Researcher: How does a nanobody grip a site where hydrophobic side chains are interspersed with charges and exposed backbone? It has to cover the greasy parts without leaving polar groups short of partners. The target is a bacterial thiaminase-2/PQQC domain-containing protein.

Target sequence: MDFKQVLDNKIADHNLLNHPFYQAWSAGELPIKALRAYAREYGAFISTIPKGWDTLDDAETAAEETEHIDMWADFADGLDTTVSEAQIPQVKALLETADELFSEPATALGALYAFEAQQPATAQSKLAGLKAFYQLPETVEPYFETHSHNEHEAEKLLERIGALPSESHTTVVQACEQMSTALWDALTGIHDAECA

Starting nanobody: QVQLVESGGGLVQAGGSLRLSCGASGTDVSMFPFGWYRQASGKQRELVASITKDGRTNYADSVKGRFTISRDNAKNTVYLQMNSLKPEDTAVYYCKAFLIDDDDTLSYWGQGTQVTVSS

Modeller: All structures and affinity outcomes here come from prediction, with no experiment behind them. Numbering is sequential along each chain, not an antibody scheme.

The binder's CDR3 lies along target residues 27 to 36, pairing backbones with Ile32 and Lys33. Binder residues Leu47, Phe98 and Ile100 gather around the target's Phe133, while CDR2 meets its Lys131, Ala132 and Gln135.

Researcher: What does the CDR3 mutation D101T do?

Modeller: It is expected to enhance affinity. Threonine keeps the aspartate's backbone hydrogen bond to target Ile32. Elsewhere, binder Pro33 gains contact with target Gln135, and binder Asp103 forms a salt bridge with target Lys33. A neutral polar side chain may help the acidic loop settle. This variant becomes the parent sequence.

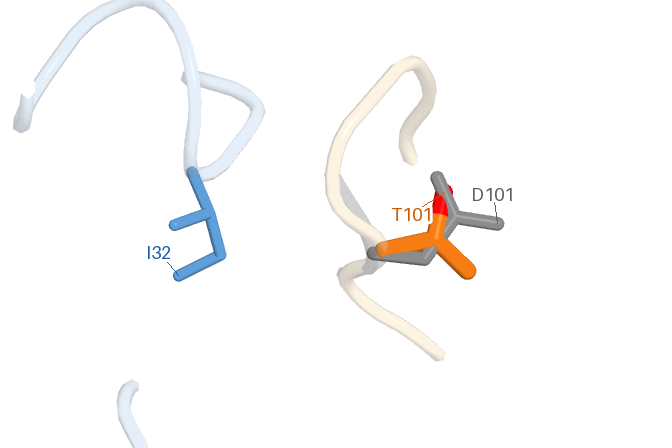
D101T near target Ile32, with the old side chain gray, the new one orange and the target blue. Each close-up shows one of several predicted models, with close polar atoms joined by dashes; a bond that most other predictions lack is treated as absent in the text.

Researcher: And T105S, further along CDR3?

Modeller: Affinity is expected to stay about the same. Like threonine, serine rests against target Glu29, Leu30 and Pro31, and it adds hydrogen bonds to the Gly28 and Glu29 backbone. Binder Lys96 gains polar contacts too, but several contacts with target Gln135 disappear, perhaps cancelling the benefit. Thr105 stays.

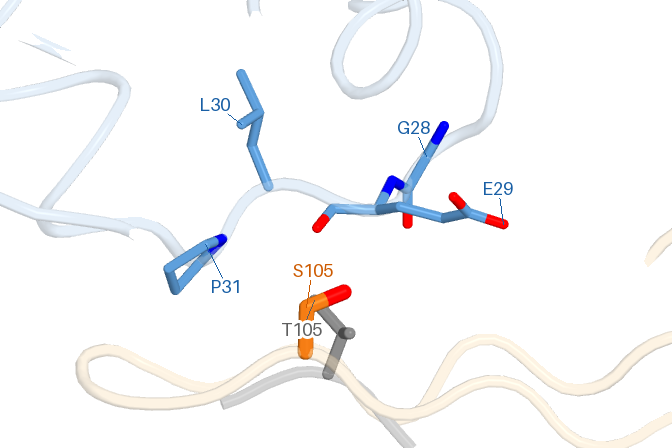
T105S beside target Gly28, Glu29, Leu30 and Pro31.

Researcher: What about F98L, also in CDR3?

Modeller: That is expected to reduce affinity. Leucine still meets target Phe133 and also reaches Gly28, while binder Pro33 loses target Gln135. An aromatic ring probably covers Phe133 better than a smaller, branched side chain, so Phe98 is kept.

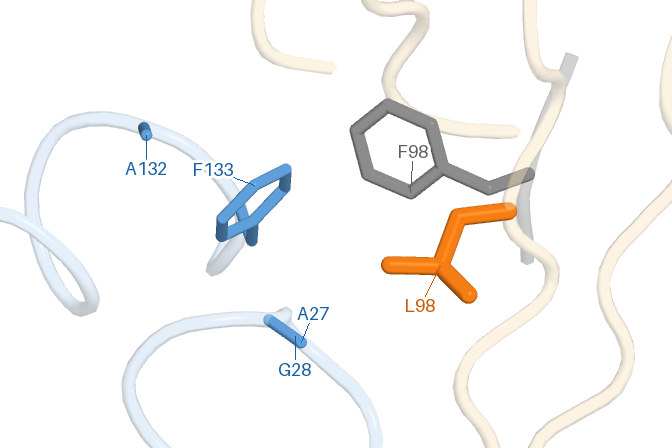
F98L with target Ala27, Gly28, Ala132 and Phe133.

Researcher: How does T101V fare?

Modeller: It is expected to reduce affinity sharply. Threonine makes a backbone bond to target Ile32, but with valine no reliable bound arrangement emerges, leaving no contacts to compare. The side chains are nearly the same shape, which suggests that the hydroxyl matters. Thr101 remains.

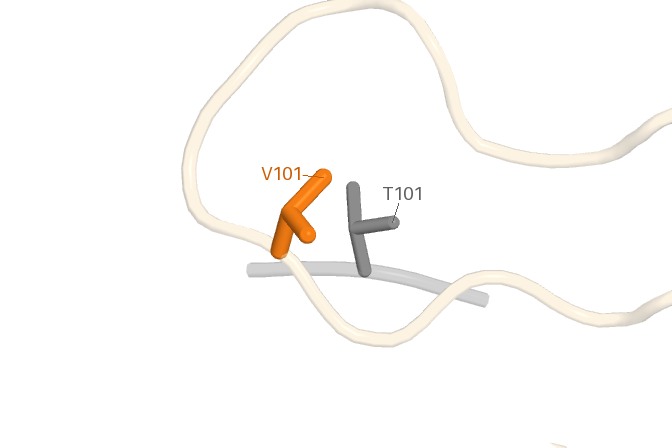
T101V, with no target residue close enough to be drawn.

Researcher: What happens with S50K in CDR2?

Modeller: This mutation is expected to reduce affinity greatly. Serine sits against target Ala132 and hydrogen-bonds to its backbone, whereas lysine lies against Phe133. The nanobody shifts, pulling its Leu47 off target Phe133 and its Thr52 and Lys53 off Gln135. There seems to be no room for a long, charged chain, and Ser50 stays.

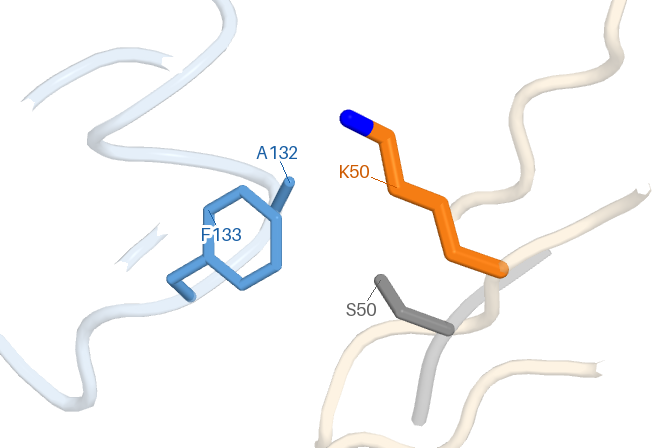
S50K next to target Ala132 and Phe133.

Researcher: And T105Y?

Modeller: Tyrosine there is expected to reduce affinity. Threonine fits against target Glu29, Leu30 and Pro31, but the ring reaches only Glu29. Binder Lys96 gains a bond to the target's Ala27 backbone, while binder Ser50 and Asn58 lose contacts with Ala132. Since serine is tolerated, this spot seems to prefer something small. The parent sequence is unchanged.

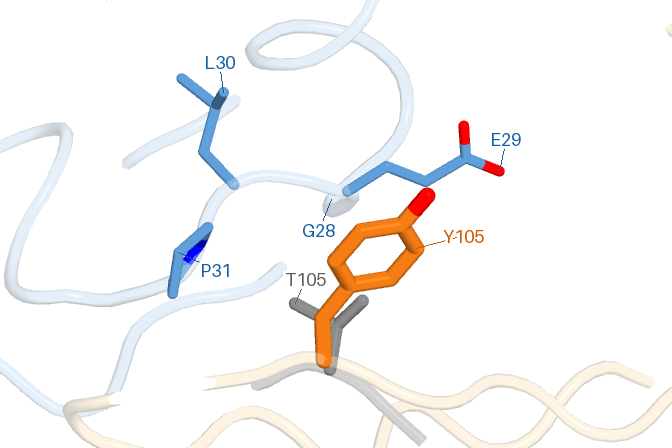
T105Y beside target Gly28, Glu29, Leu30 and Pro31.

Researcher: What does T101G give?

Modeller: It is expected to reduce affinity by a wide margin. The backbone bond to target Ile32 survives, and losing the contact between binder Pro33 and target Gln135 hardly explains so much. Glycine may loosen the loop, and like valine it lacks a polar side chain. Threonine is retained.

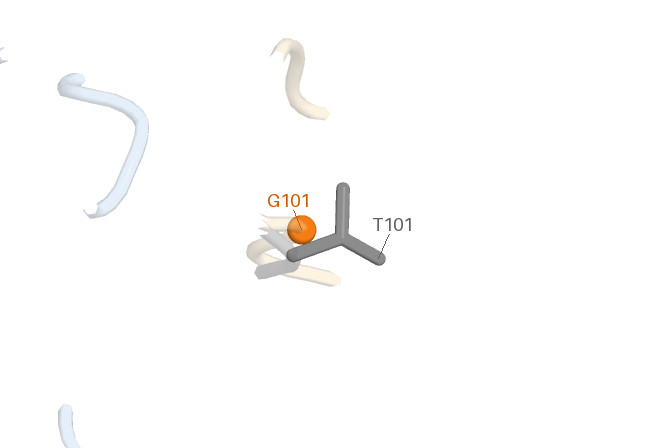
T101G, with no target residue near enough to be shown.

Researcher: What about the neighbouring mutation D102F?

Modeller: It is expected to reduce affinity severely. Aspartate makes a backbone bond to target Lys33 and a salt bridge with Arg36. Phenylalanine keeps that backbone bond, adds one to Ile32 and leans on all these residues, but the salt bridge is gone. Crowding Arg36 without offering a polar partner probably outweighs the added contact. Asp102 stays.

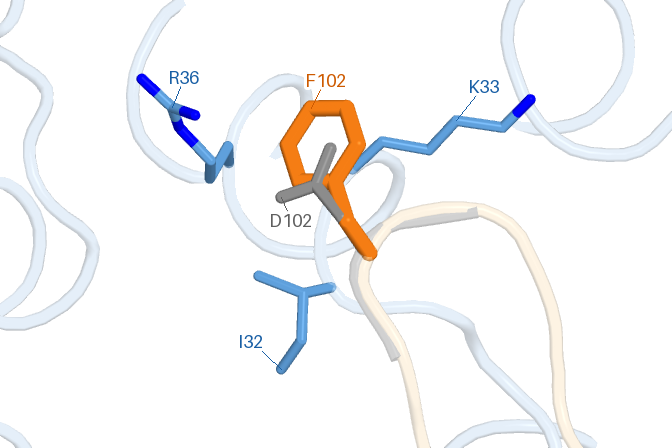
D102F with target Ile32, Lys33 and Arg36.

Researcher: And K53N, in CDR2?

Modeller: Little change in affinity is expected. Both residues touch target Gln135 and hydrogen-bond to it through their own backbone, which may be why the side chain matters little. Binder Pro33 loses its Gln135 contact without evident cost. Lys53 is kept.

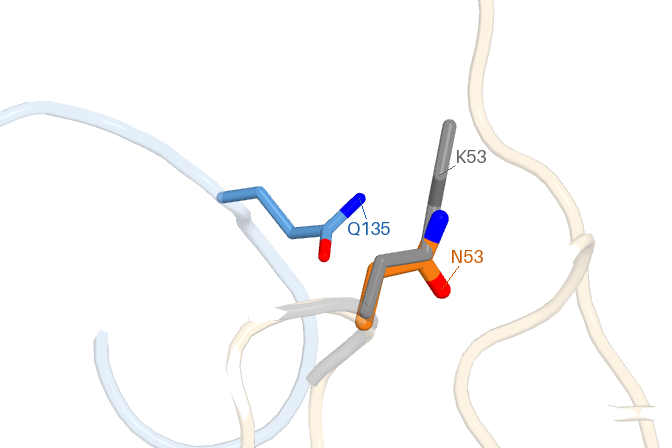
K53N beside target Gln135.

Researcher: How does N58Y, also in CDR2, compare?

Modeller: It is expected to enhance affinity. Tyrosine lies against target Lys131 and Ala132, just as asparagine does, so new partners do not account for the gain. A broad ring plausibly covers the alanine and the lysine's hydrocarbon stem more fully. This variant is the new parent sequence.

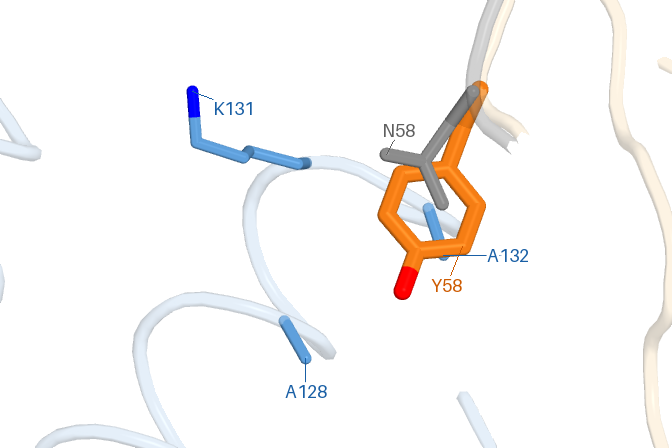
N58Y with target Ala128, Lys131 and Ala132.

Researcher: What does T52L do in the same loop?

Modeller: Leucine is expected to enhance affinity. Threonine touches only target Gln135, while leucine reaches Phe133 as well, probably extending the hydrophobic cluster around that ring. Binder Asp54 also settles against Gln135 and forms hydrogen bonds with it. The parent sequence now carries Leu52.

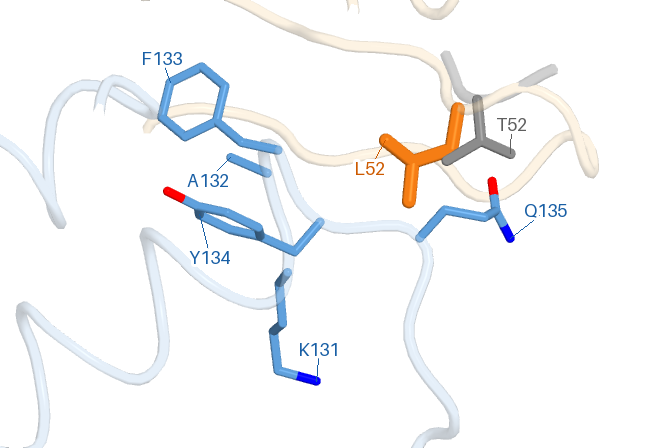
T52L beside target Lys131, Ala132, Phe133, Tyr134 and Gln135.

Researcher: Back in CDR3, what about D102N?

Modeller: Affinity is expected to hold roughly steady. The backbone bond to target Lys33 persists, and a hydrogen bond to Arg36 replaces the salt bridge. A neutral polar partner apparently satisfies the arginine. Asp102 remains.

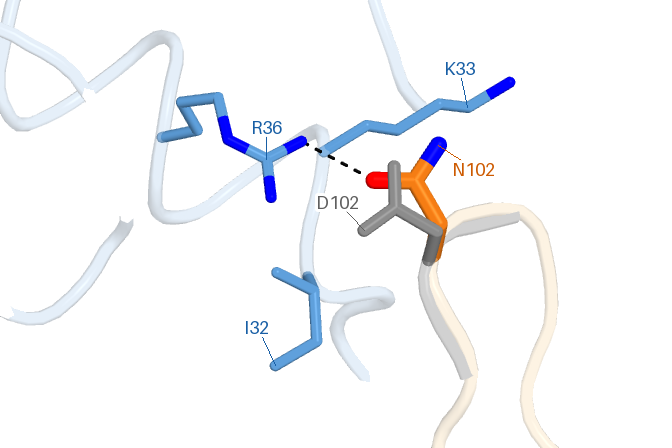
D102N with target Ile32, Lys33 and Arg36.

Researcher: And Y58F?

Modeller: No real shift in affinity is expected. Tyrosine in the current parent sequence covers target Ala128, Lys131 and Ala132, and so does phenylalanine. That points to the ring as the useful part, with the hydroxyl dispensable. Tyr58 stays.

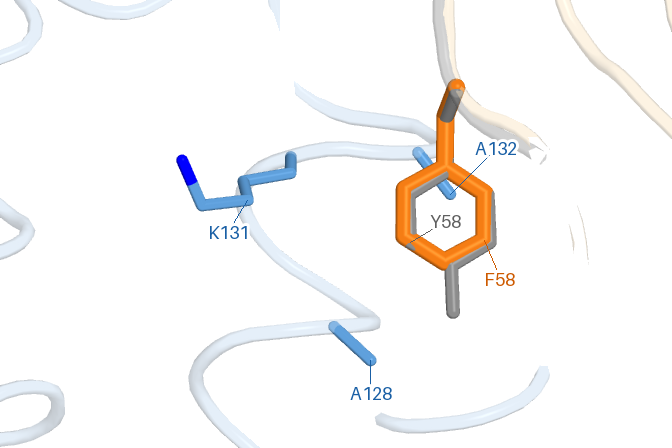
Y58F against target Ala128, Lys131 and Ala132.

Researcher: What follows from the charge reversal D103R in CDR3?

Modeller: It is expected to leave affinity much as it is. The salt bridge with target Lys33 gives way to like charges sitting close together, so the contacts alone would suggest a penalty. Perhaps water screens these flexible side chains. Asp103 is retained.

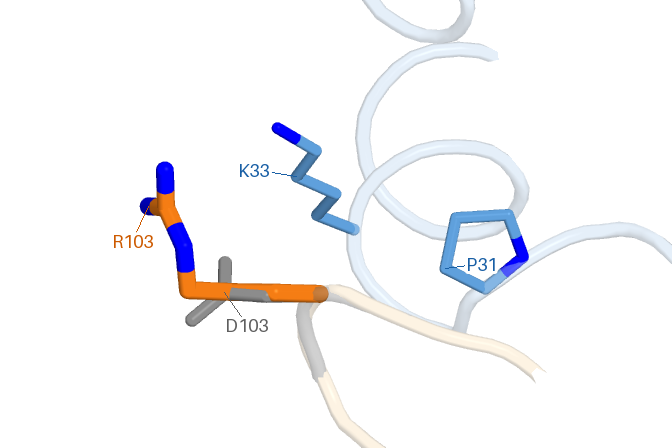
D103R near target Pro31 and Lys33.

Researcher: How about D102E?

Modeller: The expected affinity is about the same. Glutamate preserves the backbone bond to target Lys33 and the salt bridge with Arg36, and it also rests against Lys33. The extra length seems to be accommodated without benefit, so the parent sequence stands.

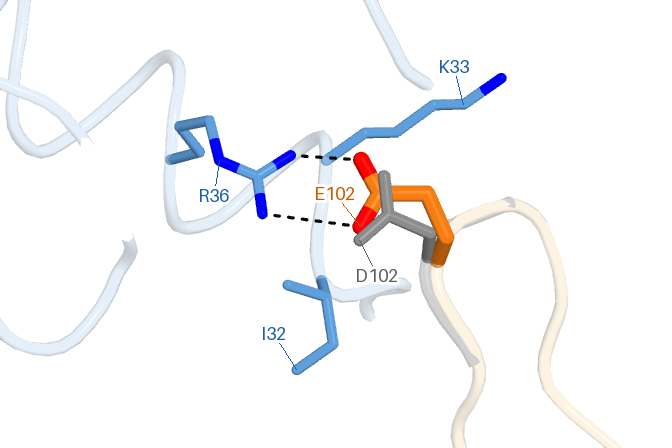
D102E with target Ile32, Lys33 and Arg36.

Researcher: And D102Q?

Modeller: This variant is expected to roughly match the parent sequence in affinity. Glutamine keeps the backbone bond to target Lys33, touches Ile32 and trades the Arg36 salt bridge for a hydrogen bond. Acids and amides both serve where phenylalanine does not, suggesting that polarity matters more than charge. Asp102 is kept.

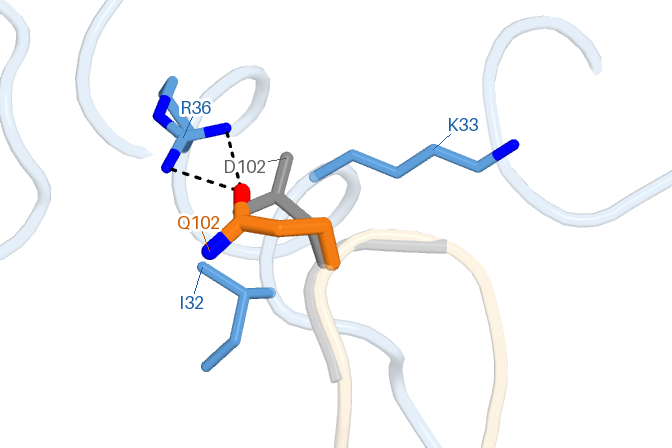
D102Q with target Ile32, Lys33 and Arg36.

Researcher: What does F98W do?

Modeller: Affinity is expected to be essentially unchanged. Tryptophan keeps phenylalanine's contact with target Phe133 and adds a hydrogen bond to its backbone, while binder Ile100 loses touch with target Gly28. Set beside the leucine result, this suggests a preference for an aromatic ring. Phe98 stays.

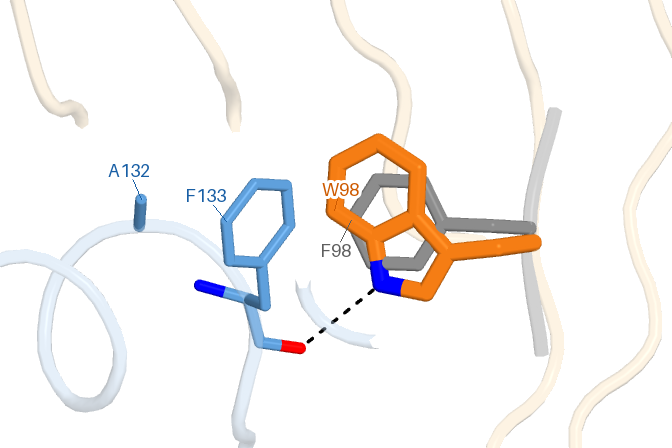
F98W beside target Ala132 and Phe133.

Researcher: Which design comes out best overall?

Modeller: The one combining D101T, N58Y and T52L. Together they are expected to enhance affinity greatly over the start, and the interface is predicted with confidence.

Final nanobody: QVQLVESGGGLVQAGGSLRLSCGASGTDVSMFPFGWYRQASGKQRELVASILKDGRTYYADSVKGRFTISRDNAKNTVYLQMNSLKPEDTAVYYCKAFLITDDDTLSYWGQGTQVTVSS

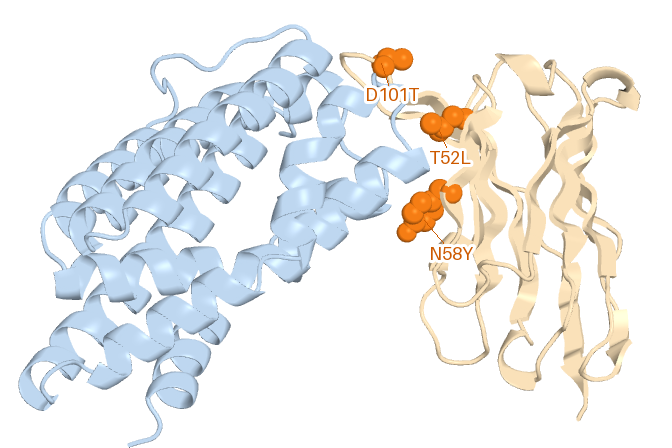
The whole final complex, with the target pale blue, the binder pale orange and the side chains that differ from the start as orange spheres.

Researcher: So what does this target want from a binder?

Modeller: The predictions favor hydrophobic cover for target Phe133, with an aromatic at binder position 98 and leucine at 52, alongside Leu47 and Ile100, which are not varied here. They favor another aromatic at 58, over target Ala128, Lys131 and Ala132. In CDR3 they favor backbone pairing with target Ile32 and Lys33, with threonine at 101 and an acid or amide at 102 facing target Arg36. Small hydroxyl side chains suit binder positions 50 and 105, while 53 and 103 tolerate the changes tried.

The substitutions to avoid are lysine at 50, leucine at 98, valine or glycine at 101, phenylalanine at 102 and tyrosine at 105. Added nonpolar surface appears to help around target Ala132 and Phe133, but not where it deprives Arg36 of a polar partner.